Reshaping an antibody's interface with a Rhynchospora SCP protein

The starting design is an antibody Fv that meets its target, an SCP domain-containing protein from Rhynchospora, mostly through the heavy chain.

Target sequence: MARSKSSLTFLLFLSSLLAITIAQNSVQDIIKAHNEVRAEVDLPPLRWSKKLARYARAYAKQRVNDCRTVHSGGVFGENLFWGNPGGLFLIDAIYRWAEEKQFYDYNTNKCVAGEKCGHYTQLVWARTQRVGCAKETCHNGDDFMICNYSPAGNIKGQKPY

Starting design: VH: QVQLKESGPDLVQPSQTLSLTCTVSGFSLIIYVIHWVRQPPGKGLEWVGTLRYMDRTVYNSALKSRLSISRDTSKNQVFLKLSSLETEDTAMYYCTREGYFERLGYALAYWGQGTSVTVSS VL: DIQMTQTTSSLSASLGDRVTFSCRASQDIRKYLNWYQQKPDGTVKLLIFYASKLYSGVPSRFSGSGSGTDYSLTIANLEQEDFATYFCQQSYTNKWTFGSGTKLEIK

Backbone model:
């Protein structure tokens, strides 16, 4: 162990680089997905927030027993996703939220009756600057995914952009 | 209105590569998932593969070594390439768009009319 | 891979009849089962998703049921346009599979 100090240090460094690269690529994909959707309406990109990501992860862990898409009730904007079976990525949730664009009427600032569009309007909320997300696999094998946003979007009476 | 239209050669030779194009309209390829499904004459439907977000793909295990699915979002086109063709690859080929129903899962909600491909020497 | 079995290859029925199609999965698929109709001209339409949910625009004479490994599609009061081939398909895993289909023919 002491004789192989430089080899062990190098292996730990490579392991750390791989872990950082995987986490960075996952974060990069989340940001890319948000910003592809925002670019369609000429909005500036979001930036990653570790604070929002920690908040998101803490809440996702609370949900693993029931996997219900119940909002956390905090001060941040929030998009929730439930998916089955496991093996989904956070980008799957983001693009599924973006599909709600088909139900959003910009002129009236309303959703099509009987449909949801609030996940989409949060994605394209112009004043929102930061995002943090987390995924947890629930006990039944389904995925719970959450993104939190600051400043929060979906303010009553305001258009997203 | 969502539309998918398959196109490509109707007759190809064994050992060649099949190249099919699915041209889409009424939606953005960036944010929707596309599948290819085929049906050999007199047989059932067979899922070929999926093109997911950010060009991720999932392929039928039996076809995986010969299959490539890709897209050009600027042209609203999805491509299917199937190499080393065999007569058993003779089929109607369909392009489909996945529908998402939240907690109720996924299904093939939108279908093209299909394009017929014959692999014959 | 999950195998989807439709053991009956064809059914014969008359207008106004009630028919039931069966589909079995090789493992529990937790209701992630869809039904499709293929007309003789080759057009394919989604009928039922999540075992029992009627897709938009599909007539209420169509219904689905089942859980675990056993699933059914029922058509009440058959109409002329219902004579087609019916496929089940699982979307429980990332690698989707269809049943072999059951053709509904007019008596």

Binder residues carry H: for heavy or L: for light, target residues have no prefix, and numbering runs sequentially along each chain. CDR-H1 and CDR-H2 lie against target helices around Glu36 and Tyr95, CDR-H3 reaches Trp82, Arg96 and Lys116, and CDR-L1 meets Asn84 and Asp142. Every structure here, like every gain, loss or tie, is computed rather than measured.

The first step is H:E102Y + H:R103L in CDR-H3. H:Glu102 forms a salt bridge with Lys116 but sits near the similarly charged Glu100, while H:Arg103 lies against Trp82 and hydrogen-bonds to the Cys67 backbone. Against the running best, the pair is predicted to be about equivalent and is not kept. The tyrosine meets Lys116 and His119, and the leucine retains Trp82. New packing and reduced repulsion may offset the lost polar bonds.

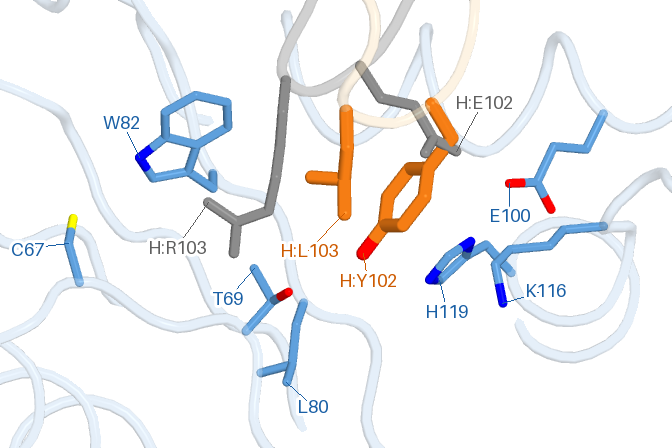
H:E102Y + H:R103L near Trp82, Lys116 and His119, with old side chains gray, new ones orange and target residues blue. Throughout, dashed lines are the polar contacts of just the one model drawn; the text counts only contacts that most of the models share.

L:Y92H changes a CDR-L3 tyrosine that grazes Asn84 and Pro85. The substitution is expected to leave binding much as it is, so tyrosine stays. Histidine brushes the same loop just as lightly, suggesting that neither ring contributes much.

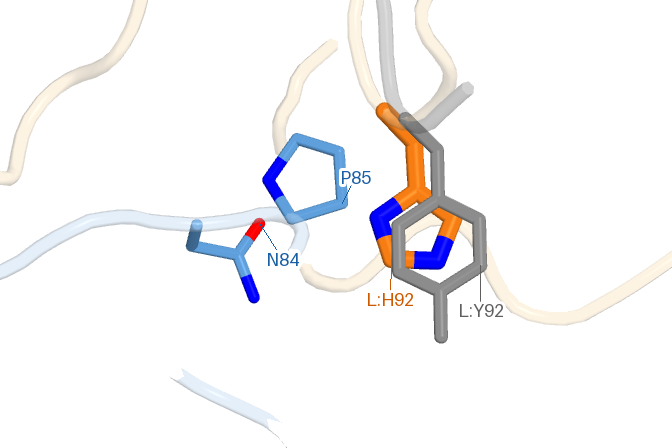
L:Y92H beside Asn84 and Pro85.

H:I30T replaces a CDR-H1 isoleucine resting against Glu36. With it, the binder is predicted to hold the target less tightly, and it is dropped. Threonine only skims Glu36, Glu40 and Tyr95. Being smaller and more polar, it probably covers less of the glutamate's carbon chain.

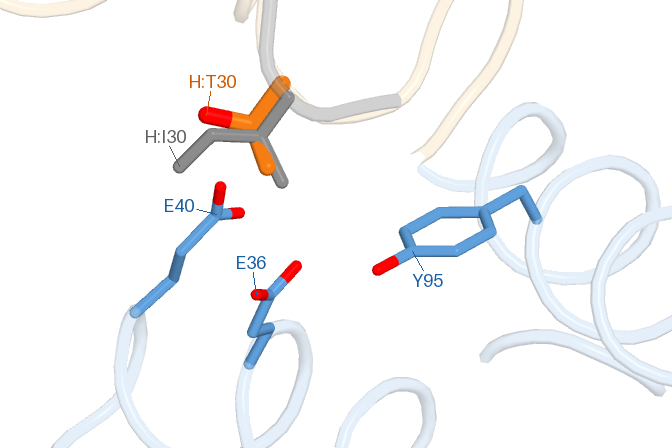
H:I30T with Glu36, Glu40 and Tyr95.

H:R103Y swaps the arginine that touches Trp82 and the Cys67 backbone. The computed result is roughly level with the running best, which stands. Tyrosine keeps Trp82 but loses the hydrogen bond. Elsewhere, the H:Glu102 backbone bonds to Arg96 and H:Tyr106 meets Leu88, perhaps compensating.

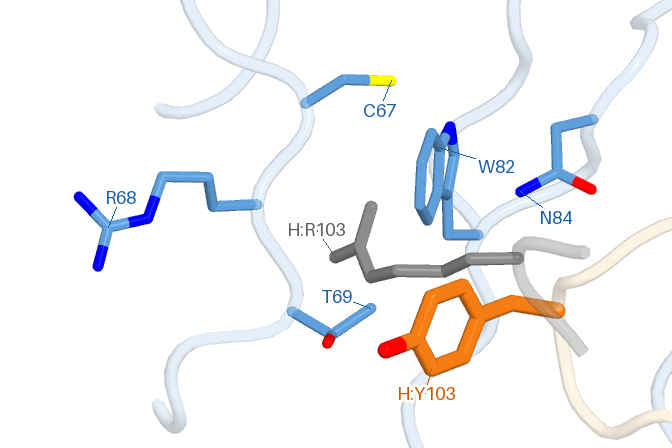
H:R103Y near Cys67, Thr69 and Trp82.

H:S28G removes a CDR-H1 side chain that hydrogen-bonds to Glu40. Modelled binding is essentially unchanged, and serine remains. Glycine makes no lasting contact, so the bond may be worth little, as is common where water can substitute. The H:Glu102 backbone also gains a bond to Arg96, which could mask a cost.

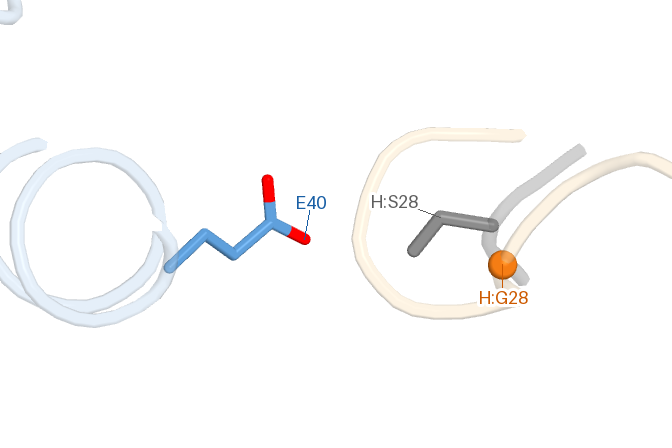
H:S28G beside Glu40.

H:R52Q + L:T93I alters both chains. In CDR-H2, H:Arg52 forms a salt bridge with Asp92 near the positive Arg96, while L:Thr93 in CDR-L3 grazes Pro85. With these substitutions, the binder is expected to bind about as before, and neither is kept. Glutamine hardly reaches Asp92, and isoleucine remains marginal at Pro85. The lost attraction and lost repulsion may cancel.

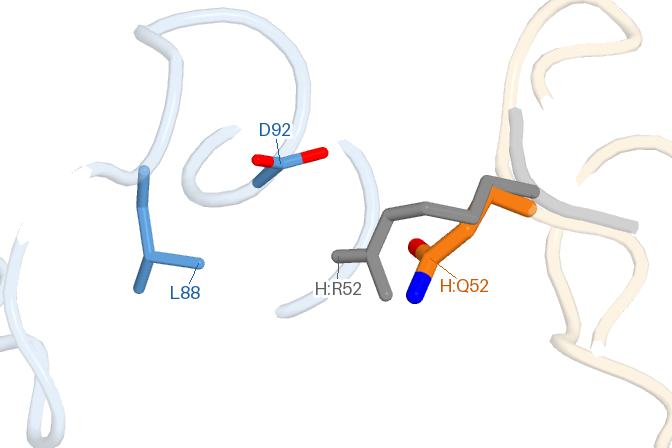
H:R52Q with Leu88 and Asp92.

H:M54N replaces a CDR-H2 methionine nestled among Asp29, Lys32, Ala33, Ile91 and Tyr95. The prediction is worse than for the running best, so methionine stays. Asparagine retains only Ile91. A short polar amide seems a poor substitute for a flexible, nonpolar chain that spans neighbouring helices.

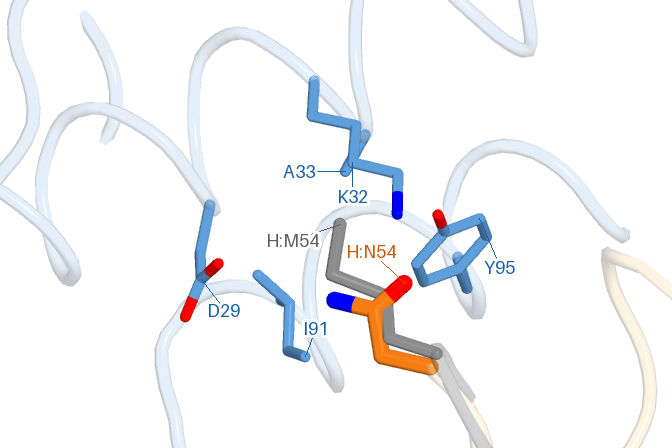
H:M54N among Asp29, Lys32, Ala33, Ile91 and Tyr95.

H:Y32F takes the hydroxyl off a CDR-H1 ring lying against Glu99. It strengthens predicted binding and becomes the running best. Phenylalanine touches both Glu99 and Gln102, while H:Ile30 gains Glu40, H:Ile31 gains Glu99, and H:Tyr53 hydrogen-bonds to Asp92. Without the hydroxyl, these loops may settle more snugly on the helices.

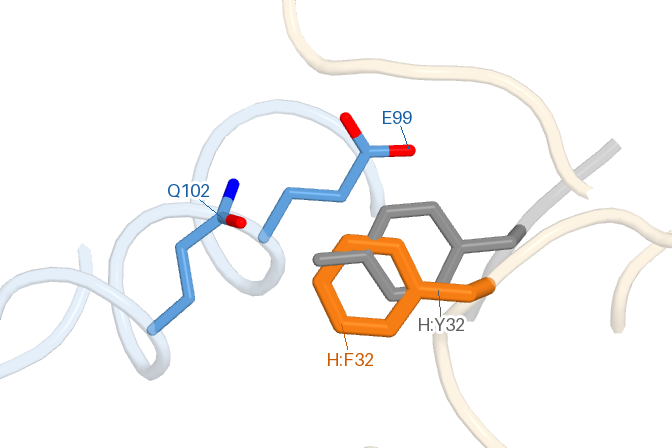
H:Y32F beside Glu99 and Gln102.

L:Y32S shrinks a CDR-L1 tyrosine that now rests on Asn84 and Pro85 and hydrogen-bonds to the Asn84 side chain and backbone. With serine, the binder is predicted to bind much as before, and the change is set aside. Serine has no persistent contact with the target, so the contacts do not explain the tie.

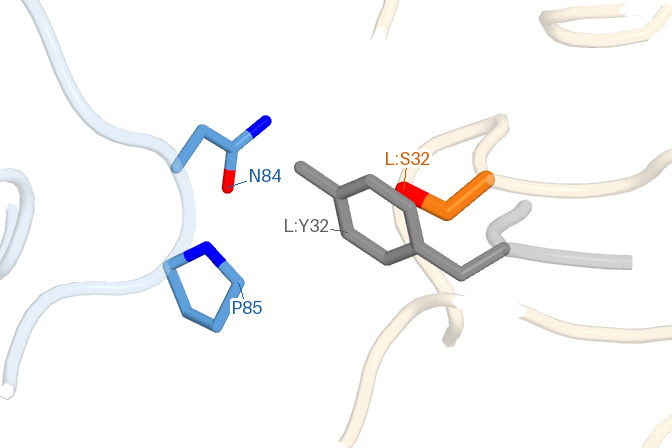
L:Y32S near Asn84 and Pro85.

H:R52K + L:Y32F changes that same tyrosine along with H:Arg52, which in the running best only brushes Asp92. The pair is computed to be better than the running best, and both are carried forward. Lysine makes a salt bridge with Asp92. Phenylalanine still rests on Asn84 but gives up Pro85 and the hydrogen bonds, and L:Arg30 loses its bond to Asn84 too. The restored salt bridge is a plausible cause, though neither substitution is tested alone.

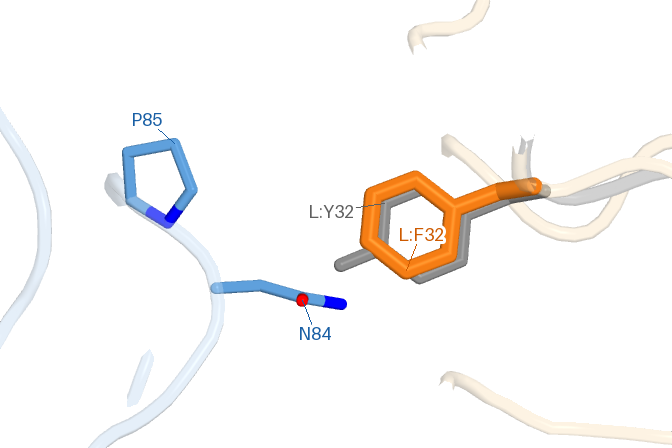
L:Y32F with Asn84 and Pro85.

The next step is H:Y53L + H:R103T. In CDR-H2, H:Tyr53 covers Ile91, Asp92 and Tyr95 and hydrogen-bonds to Asp92, while H:Arg103 leans on Trp82. Together the substitutions greatly weaken predicted binding and are discarded. Leucine keeps only Tyr95, whereas threonine still meets Trp82. Losing the tyrosine's broad ring and hydroxyl is the likelier explanation, but the effects cannot be separated.

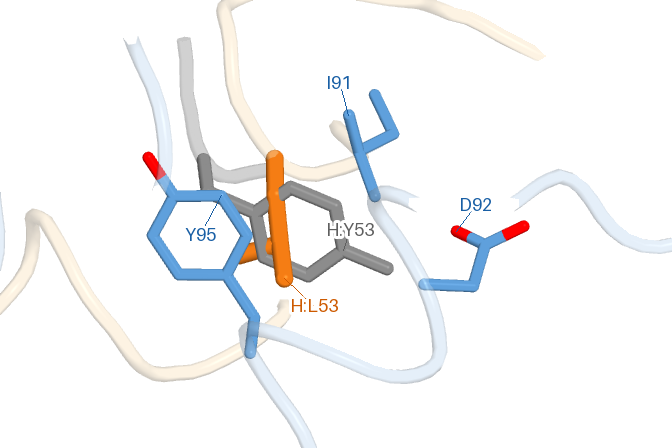
H:Y53L against Ile91, Asp92 and Tyr95.

L:Y92F revisits the CDR-L3 tyrosine, which now has no consistent hold on the target. With phenylalanine, expected affinity is about the same, and tyrosine is retained. The new ring settles against Pro85, apparently too peripheral a contact to matter, in keeping with the histidine result.

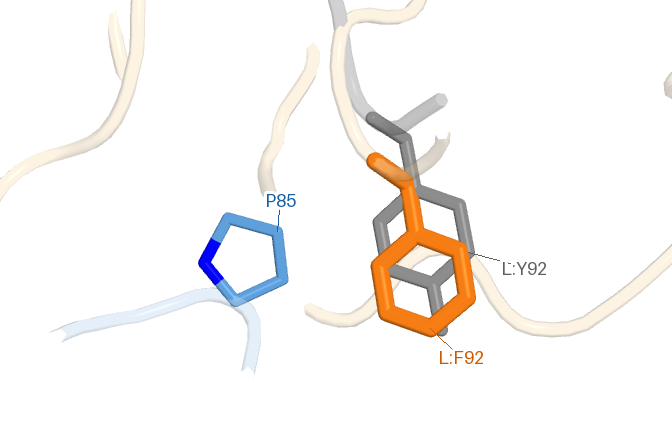
L:Y92F beside Pro85.

H:Y100R + H:R103W falls within CDR-H3. H:Tyr100 lies across Arg96, Glu99, Glu100 and Phe103 and hydrogen-bonds to Glu100, while H:Arg103 touches Trp82. Compared with the running best, the pair is predicted to be worse and is dropped. The new arginine forms a salt bridge with Glu100 and keeps Phe103, and tryptophan keeps Trp82. H:Glu98 gains a salt bridge to Arg96 and L:Phe32 meets Pro85, but the H:Glu102 backbone loses its bond to Arg96. Lost ring packing on Arg96 and Glu99 may outweigh the gains, although tryptophan could share the blame.

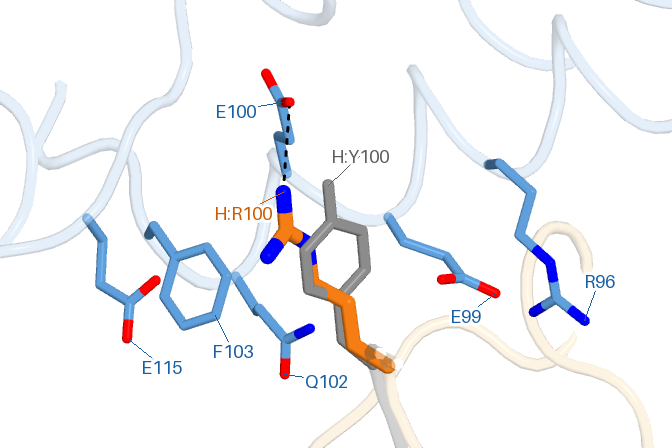
H:Y100R among Arg96, Glu99, Glu100 and Phe103.

H:G99R adds a side chain where a CDR-H3 glycine scarcely reaches Glu99. The substitution strengthens modelled binding and is kept. Arginine lies along Phe103 and forms a salt bridge with Glu115. H:Arg97 gains a hydrogen bond to Gln102, H:Glu98 pairs with Arg96, and H:Tyr100 meets Phe81 while giving up its Glu99 packing and Glu100 bond. H:Ile30 loses Glu40. Arginine probably helps by reaching unused surface, with its long stem on an aromatic ring and its charge beside an acid.

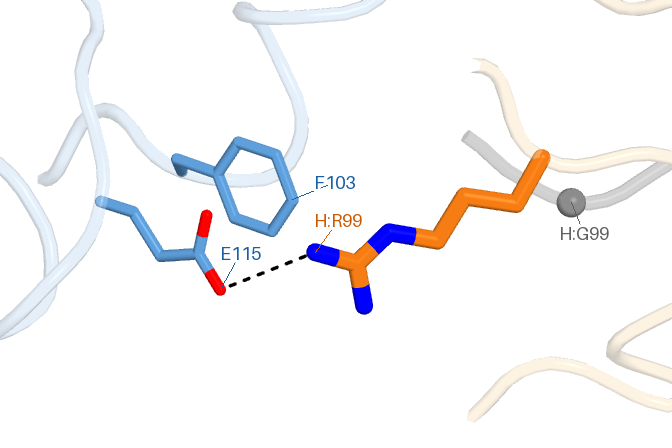
H:G99R with Phe103 and Glu115.

The best design overall is H:Y32F + H:R52K + H:G99R + L:Y32F. It is predicted to bind far better than the start, with a confidently modelled interface.

Final design: VH: QVQLKESGPDLVQPSQTLSLTCTVSGFSLIIFVIHWVRQPPGKGLEWVGTLKYMDRTVYNSALKSRLSISRDTSKNQVFLKLSSLETEDTAMYYCTRERYFERLGYALAYWGQGTSVTVSS VL: DIQMTQTTSSLSASLGDRVTFSCRASQDIRKFLNWYQQKPDGTVKLLIFYASKLYSGVPSRFSGSGSGTDYSLTIANLEQEDFATYFCQQSYTNKWTFGSGTKLEIK

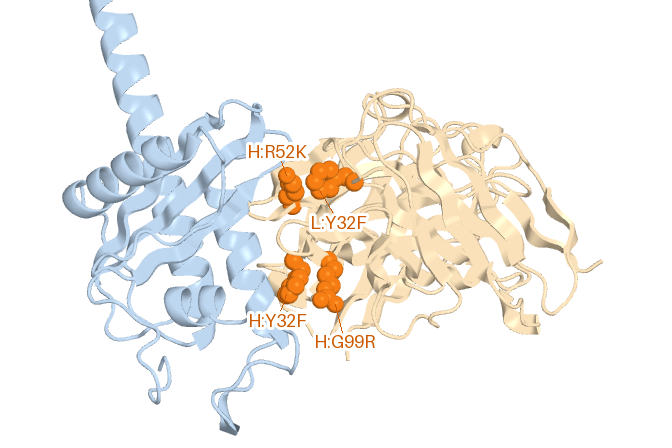
The whole final complex, with the target pale blue, the binder pale orange and side chains that differ from the start as orange spheres.

For this target, the predictions favor heavy-chain packing along the helices: isoleucine at H:30, phenylalanine at H:32, methionine at H:54 and, judging from paired substitutions, tyrosines at H:53 and H:100. They also favor positive charges that reach target acids, namely arginine at H:99 for Glu115 and possibly lysine at H:52 for Asp92. Positions H:28, L:32 and L:92 look tolerant, and H:103 can meet Trp82 with arginine or tyrosine alike. The changes to avoid are shorter, polar side chains at H:30 and H:54, and probably removal of the rings at H:53 and H:100, even in exchange for a salt bridge at the latter.